# Nanobody variants against an Lrp/AsnC family regulator

The target was an Lrp/AsnC family transcriptional regulator from Thermoprotei.

Target sequence: MAEILVFIVAEPSRLDSVGRAIKNIAGVKEVASVTGEYDLVVRIEAKDIETALRTVKDSILPIQGIRKTITSIIVEKY

Starting nanobody, numbered sequentially rather than by an antibody scheme: DVQLVESGGGLVQPGGSLRLSCAASESIADIDLLAWYRQGPGEQRELVAVITAVGGTYYADSVKGRFTISRDNAKNMVYLLMSNLRPEDTAVYYCNRFGAEPWGQGTQVTVSS

Computed backbone of the complex, before any changes:
């Protein structure tokens, strides 16, 4: 199993719709609205890294209202 | 729309090295996932490597340990350093936003003695 974190900057007027749309995507385990430089943080779990990254490309990035994503690959969990 | 243009391919002997370059027409700083793909003769296009906005990398098993993807956001460049090349690496290599259409023309790498 592989996991990634995706940090999202969203248009303010679309933040809630973006968060709700992401919650429904297969492989998404958590979606949270956060303080700081980013608006949402998403944790995705998949069978492998390629599948996890395809979720970002195919399912997250097309959502109306996303300005940018920053993906971090989880290399180790403690 | 960001245009990505591949270059640096050529003919090399087995065991040799090449560095492919991918020049972006606009800033890549806000592009999260950038990738190299390749397509061998009669084959489907396959993912070779991915690099994220923060430098996280992923490699296909067939190239792991031999290829290195990197990005230089200041120069709007993506690179693929290929080492210990094998005849099986012969392909047209493509750079784009993780499988996004349209694909560029690519750059041919031919590994032959």
């Amino acid at each position: 199993m592989a996991e990634i974190l995706v940090f999202i900057v969203a248009e303010p007027s679309r933040l809630d719709s973006v968060g709700r749309a992401i919650k429904n995507i297969a492989g998404v385990k958590e979606v949270a609205s956060v303080t700081g430089e980013y608006d949402l943080v998403v944790r995705i779990e998949a069978k492998d890294i390629e599948t996890a990254l395809r979720t970002v490309k195919d399912s997250i990035l097309p959502i109306q209202g996303i300005r940018k994503t920053i993906t971090s690959i989880i290399v180790e969990k403690y | 729309d960001v245009q990505l243009v591949e270059s640096g391919g050529g003919l090399v002997q087995p065991g040799g090295s090449l560095r492919l370059s991918c020049a972006a027409s606009e800033s890549i700083a806000d592009i999260d996932l950038l990738a190299w793909y390749r397509q061998g003769p009669g084959e489907q296009r396959e993912l070779v490597a991915v690099i994220t906005a923060v430098g996280g990398t992923y490699y296909a098993d067939s190239v792991k340990g031999r290829f290195t993807i990197s990005r230089d956001n200041a120069k709007n460049m993506v690179y693929l350093l290929m080492s210990n090349l094998r005849p099986e690496d012969t392909a047209v290599y493509y750079c784009n936003r993780f499988g996004a259409e349209p694909w560029g023309q690519g750059t041919q790498v031919t590994v032959s003695s």

All structures and binding effects were computed predictions, not measurements.

1. The first variant made three swaps in the nanobody's CDR2, Gly56Asp + Thr57Asp + Tyr58Asp. Gly56 and Thr57 had only grazed target Ile73, while Tyr58 lay against Ile49 and Glu50 of a target helix. Computed binding went up, and the variant became the template for further swaps. Asp56 packed against target Ile73 and hydrogen-bonded to its backbone, Asp57 stayed marginal, and Asp58 kept only Ile49. The new bond may have helped, although no swap was tested separately.

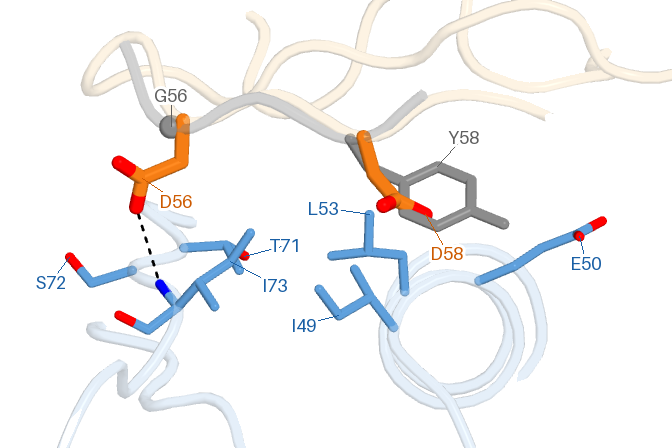
Tyr58Asp and Gly56Asp, with old side chains gray and new ones orange, beside target Ile49, Glu50 and Ile73 in blue. Only one of the repeated predictions is pictured each time, with dashes for its possible hydrogen bonds; only those that persist from model to model count as bonds in the text.

2. Arg97Val replaced a CDR3 arginine that just brushed target Lys57. The variant scored below the template and was dropped. Valine made no lasting contact with the target. So small a change in contacts hardly explained the result, and the arginine may instead have supported its own loop.

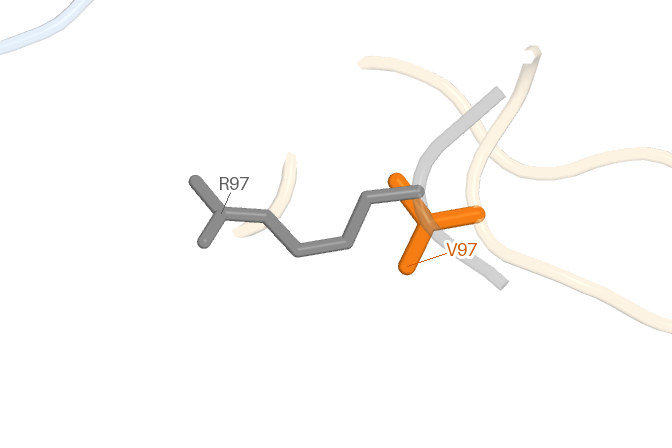
Arg97Val, with no target residue near enough to be drawn.

3. Asp32Trp + Asp56Glu + Asp58Asn altered CDR1 and CDR2. Asp32 had lain along a target strand, touching Ile70 and hydrogen-bonding to Thr69 and Thr71, including the latter's backbone. Asp56 and Asp58 had met target Ile73 and Ile49, respectively. The variant ranked far worse than the template, and could not be placed reliably on the target. A bulky indole is a poor substitute for a hydrogen-bonding carboxylate, though the other swaps may have contributed.

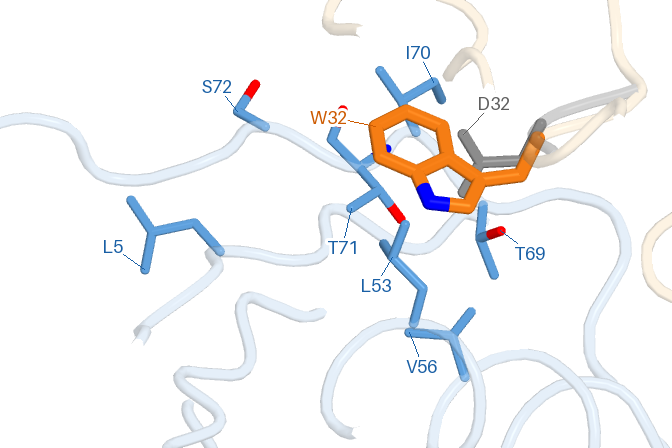
Asp32Trp, overlaid on the template's pose, near target Thr69, Ile70 and Thr71.

4. Asp56Tyr changed only the residue bonded to the backbone of target Ile73. Computed binding went down sharply, and the template kept its aspartate. No dependable binding geometry emerged. The lost bond may have mattered, or the ring may have been too large to sit beside the strand.

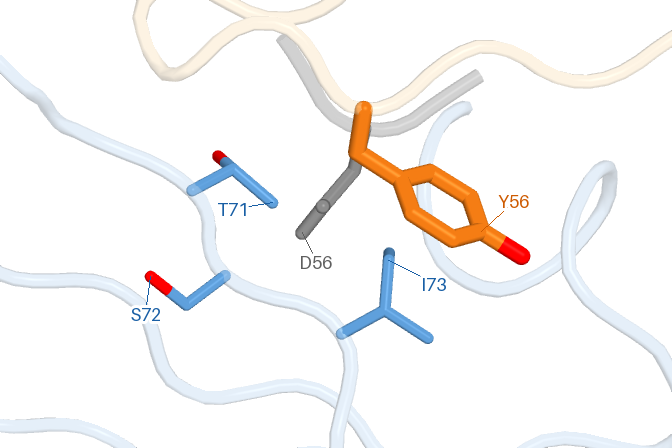
Asp56Tyr beside target Thr71, Ser72 and Ile73.

5. Next came Leu33Gln + Thr52Gly + Asp57Glu. Leu33 in CDR1 had rested on Leu53 and Val56 of the target helix, Thr52 in CDR2 had packed against target Thr71 and bonded to its backbone, and Asp57 had skimmed target Ile73. The combination was predicted to be very harmful. Its placement was uncertain, but putting an amide against a hydrophobic patch while removing the threonine side chain plausibly loosened the hold on both helix and strand.

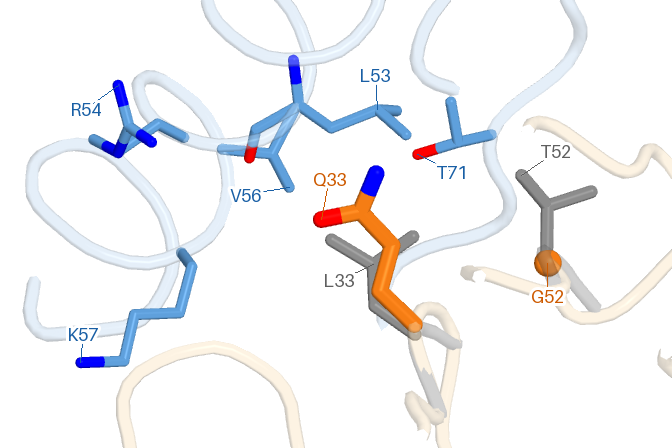
Leu33Gln and Thr52Gly, overlaid on the template's pose, with target Leu53, Val56 and Thr71.

6. Leu33Phe + Thr52Ser + Arg97Gln revisited the leucine on the target helix and the threonine on the strand, along with the arginine near target Lys57. This variant scored far below the template and gave no trustworthy complex. Serine retains a hydroxyl but lacks the methyl group that may help orient it. That possible cost could not be separated from those of the other swaps.

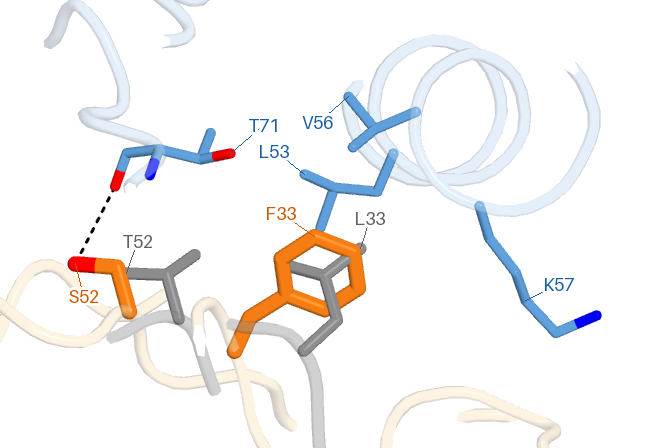
Leu33Phe and Thr52Ser with target Leu53, Val56, Lys57 and Thr71.

7. Asp32Arg + Thr52His + Val54Asn replaced the aspartate and threonine bonded to target Thr71, plus a CDR2 valine lightly touching target Ile70, Thr71 and Ser72. Computed binding fell steeply, and the model found no convincing pose. Arginine and histidine were probably too large to reproduce the close polar contacts of the original residues.

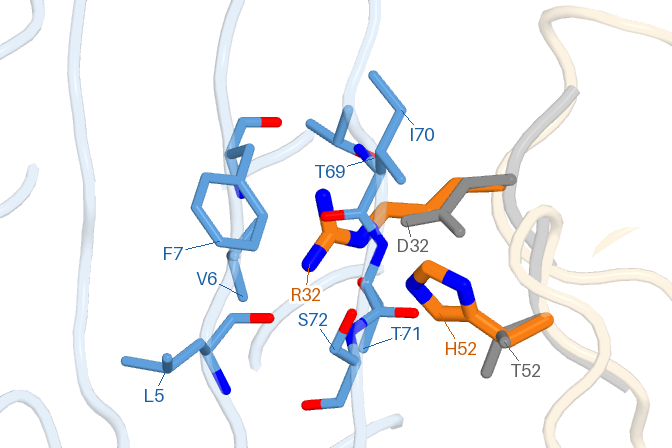
Asp32Arg and Thr52His, overlaid on the template's pose, along target Thr69 to Ser72.

8. Asp57Thr restored the starting residue at a position that only grazed target Ile73. The variant ranked better and became the template. Threonine touched Ile73 just as lightly, so contacts did not explain the gain. Removing a charge between binder Asp56 and Asp58 may have eased repulsion within the nanobody.

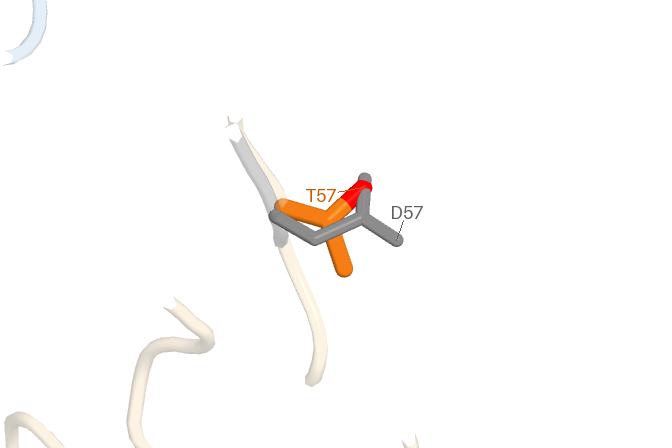
Asp57Thr, with no target residue within drawing distance.

9. Leu33Phe + Val54Gly + Asp58Tyr changed the leucine on target Leu53 and Val56, the valine now resting on target Ser72, and the aspartate on target Ile49. The result scored far below the new template. Yet Phe33 kept the leucine's partners and added target Lys57, Leu61 and Thr71, while Tyr58 regained Glu50. Gly54 only skimmed target Ile70 and Thr71. These mostly broader contacts offered no clear reason for the decline.

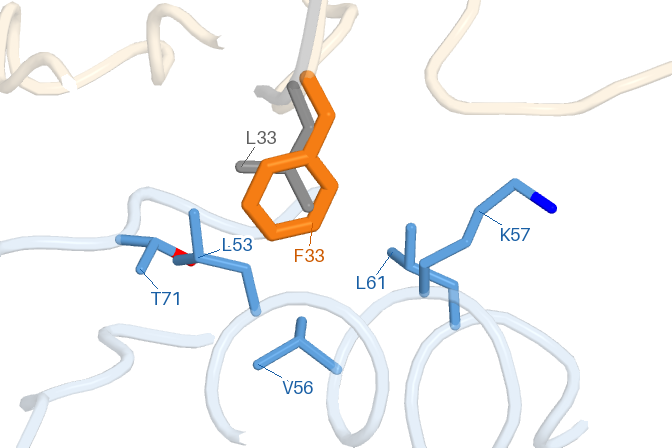
Leu33Phe among target Leu53, Val56, Lys57, Leu61 and Thr71.

10. In Ile31Val + Leu33Phe + Asp56Gly, the isoleucine had no stable target partner, the leucine lay on the helix, and the aspartate bonded to target Ile73. Together the swaps were predicted to be strongly harmful. Phe33 reached target Leu53, Val56 and Lys57, Val31 stayed unengaged, and Gly56 gave up the bond. Binder Thr52 also left target Thr71 for Ile73, losing its hydrogen bond, and binder Ala53 lost target Ile70. CDR2 appeared to have slipped along the strand.

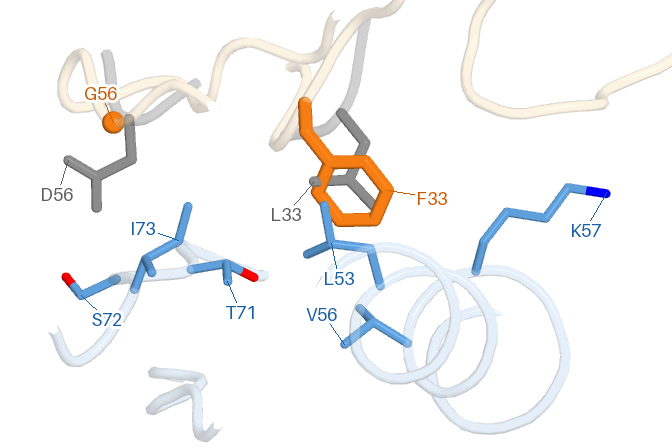
Leu33Phe and Asp56Gly with target Leu53, Val56, Lys57 and Thr71 to Ile73.

11. Leu33Phe + Val54Gly + Asp56Gly recombined earlier swaps at residues touching the target's helix, Ser72 and Ile73, respectively. Computed binding went up, making this the template. Phe33 spanned target Leu53, Val56, Lys57, Leu61 and Thr71, and Gly54 formed a backbone-to-backbone hydrogen bond with Thr71. Binder Thr52 added target Leu53, although Gly56 only brushed Ile73 and Asp58 came near the like charge of target Glu50. The glycines may have let CDR2 settle against the strand while accommodating the ring. Since variants 6, 9 and 10 also carried Phe33, the gain belonged to the combination.

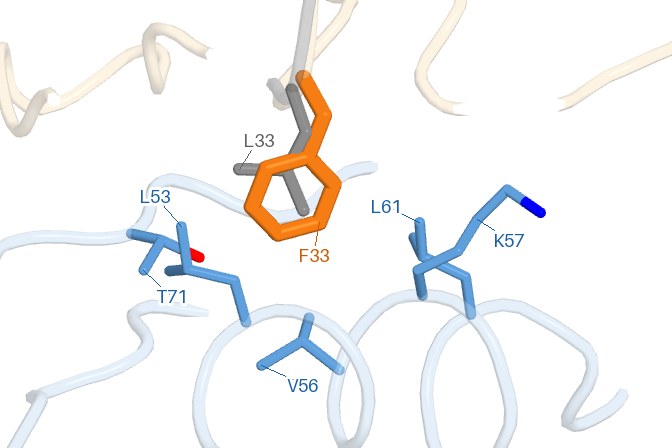
Leu33Phe beside target Leu53, Val56, Lys57, Leu61 and Thr71.

12. Phe33Tyr + Gly55Glu + Thr57Val added a hydroxyl to the ring spanning helix and strand, and changed residues that grazed target Thr71 and Ile73. The variant ranked far worse than the template. Tyr33 hydrogen-bonded to target Thr71 but lost Lys57 and Leu61, while Glu55 and Val57 stayed peripheral. The hydroxyl may have drawn the ring from its hydrophobic seat. Binder Asp58 no longer lay near target Glu50, but any relief was insufficient.

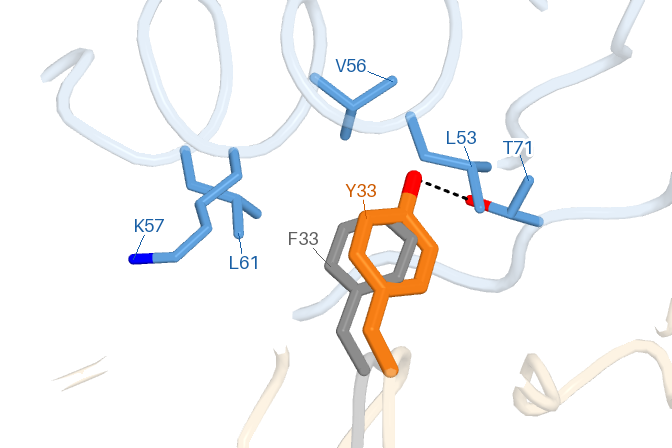
Phe33Tyr with target Leu53, Val56, Lys57, Leu61 and Thr71.

13. Thr52Met + Ala53Tyr + Asp58His enlarged three CDR2 residues. The threonine had touched target Leu53 and bonded to Thr71, the alanine had met Ile70, and the aspartate had rested on Ile49 near Glu50. Computed binding dropped a long way. The replacements kept those packing partners, and Met52 added target Ile73, but positions 52 and 54 both lost their bonds to the Thr71 backbone. Extra packing apparently could not replace those bonds.

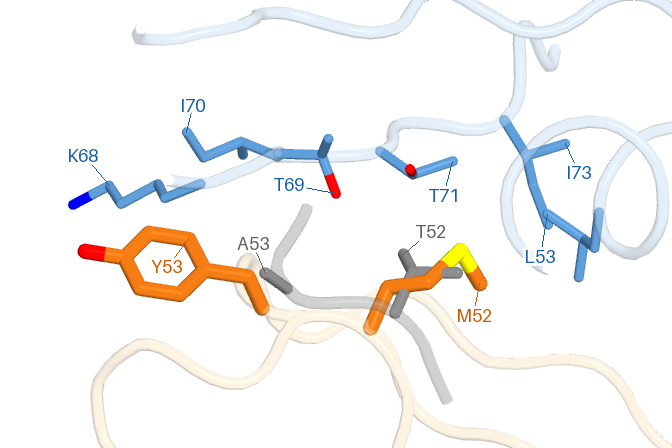
Thr52Met and Ala53Tyr near target Leu53, Ile70, Thr71 and Ile73.

14. Asp30Ser + Gly54Asn + Gly99Gln involved all three CDRs. Asp30 had formed a salt bridge with target Lys68, Gly54 had bonded to target Thr71, and Gly99 had no persistent partner. The variant scored below the template. Asn54 preserved the backbone bond, packed against target Ile70 and bonded to Ser72, and Gln99 gained a backbone hydrogen bond with target Lys57. However, Ser30 lost the salt bridge and binder Phe33 lost target Lys57 and Leu61, which probably outweighed the additions.

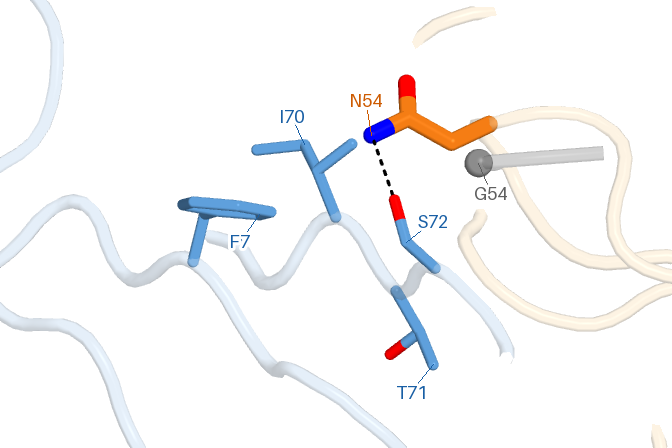
Gly54Asn beside target Phe7, Ile70, Thr71 and Ser72.

15. Asp32Leu + Thr52Ser + Gly54Leu altered each residue hydrogen-bonded to target Thr71. The set was predicted to be very harmful, and its position on the target remained unresolved. Leucine roughly matches aspartate in shape, but its side chain cannot hydrogen-bond, a likely handicap opposite the target's threonines.

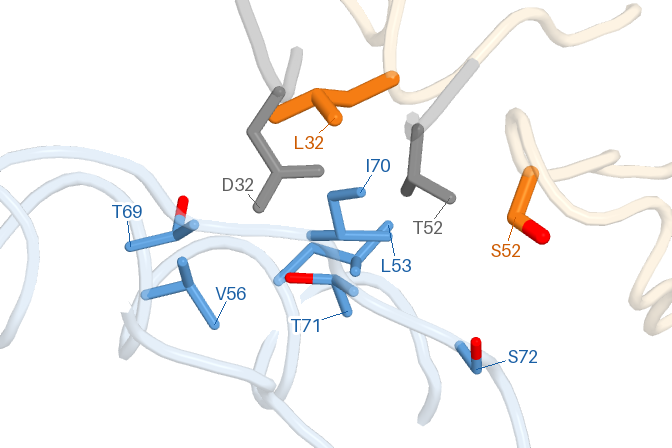
Asp32Leu and Thr52Ser with target Leu53 and Thr69 to Ser72.

16. Asp32Glu + Arg97Tyr + Phe98Pro lengthened the strand-binding aspartate and changed CDR3. There Arg97 had brushed target Lys57, and Phe98 had covered target Leu53, Arg54 and Lys57. The variant ranked far worse, with no reliable complex to inspect. Proline removed an aromatic surface and may have distorted the loop, though it could not be singled out.

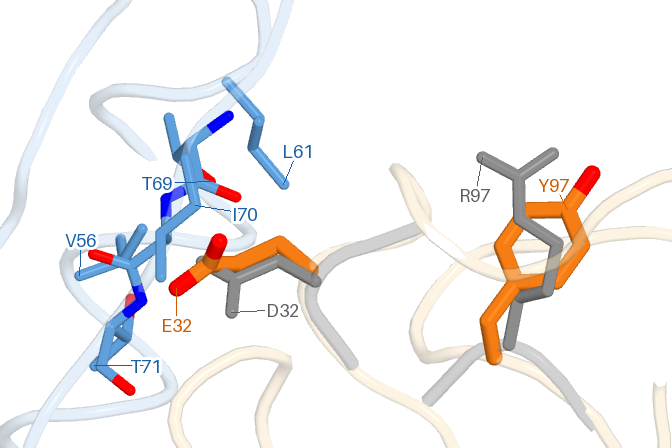
Asp32Glu and Arg97Tyr, overlaid on the template's pose, with target Val56, Leu61 and Thr69 to Thr71.

17. Asp32Glu + Gly54Arg + Asp58Tyr replaced the aspartate and glycine bonded to target Thr71, and the aspartate on target Ile49. Computed binding went down heavily, and the docking geometry was uncertain. Glutamate preserved the charge at position 32, so this result and the previous one suggested that reach also mattered, although neither isolated the swap.

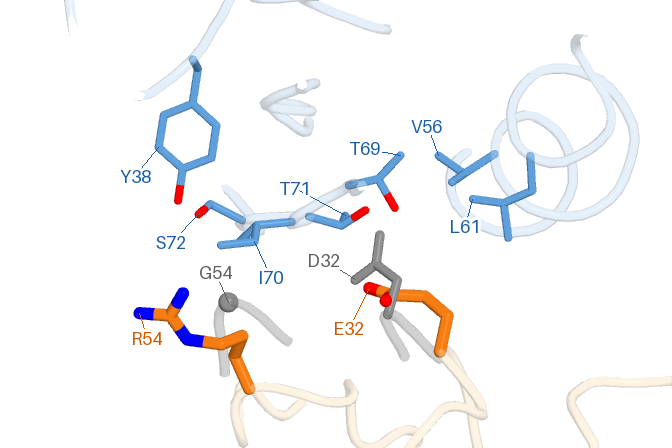
Asp32Glu and Gly54Arg near target Tyr38 and Thr69 to Ser72.

18. Ala53Trp + Gly56Phe + Asp58Ile put hydrophobic bulk where smaller residues had touched target Ile70, Ile73 (faintly) and Ile49. It scored far below the template. Trp53 stayed on Ile70, Phe56 covered Ile49 and Ile73, and Ile58 reached target Ile49, Glu50 and Leu53. Meanwhile binder Thr52 lost its packing and bond with target Thr71, and Phe33 lost Lys57. The bulk may have levered CDR2 out of position.

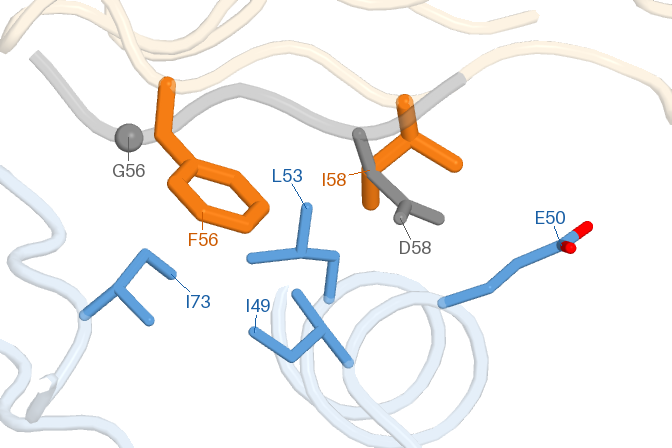
Asp58Ile and Gly56Phe with target Ile49, Glu50, Leu53 and Ile73.

19. Thr52His changed only the threonine that touched target Leu53 and bonded to the backbone of Thr71. This swap alone was predicted to be severely harmful, and no credible pose remained. Histidine can hydrogen-bond, but its ring probably could not fit where the compact threonine sat.

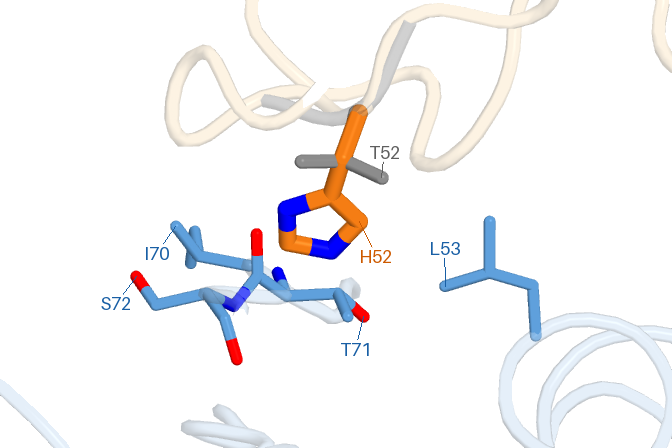
Thr52His, overlaid on the template's pose, near target Leu53 and Ile70 to Ser72.

The best design was variant 11, which differed from the start by Leu33Phe + Val54Gly + Tyr58Asp. It ranked far better than the starting nanobody, and its interface was modelled with confidence.

Final sequence: DVQLVESGGGLVQPGGSLRLSCAASESIADIDFLAWYRQGPGEQRELVAVITAGGGTDYADSVKGRFTISRDNAKNMVYLLMSNLRPEDTAVYYCNRFGAEPWGQGTQVTVSS

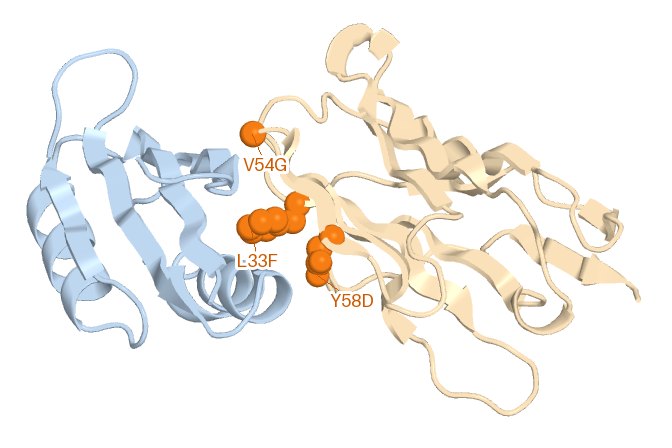
The final complex, with the target pale blue, the binder pale orange and side chains that differ from the start as orange spheres.

The predictions favored a binder that met the target strand with short polar side chains and the helix with aromatic ones. On the strand, binder Asp32 bonded to target Thr69 and Thr71, while Thr52 and the Gly54 backbone also engaged Thr71. Beside them, a small Ala53 rested on target Ile70 and an acidic Asp30 paired with target Lys68. On the helix, binder Phe33 and Phe98 covered the surface around target Leu53 and Lys57. Phe33 was favored only together with Gly54, Gly56 and Asp58, the last touching target Ile49 despite the nearby charge of Glu50.

The predictions argued against replacing binder Asp32 or Thr52, crowding CDR2 with large side chains, or adding a negative charge at position 57 between acidic neighbours. Arg97 was best left alone despite its slight contact, and combined swaps cautioned against polar groups at position 33. Added contacts were not favored when they came at the expense of the hydrogen bonds to target Thr71.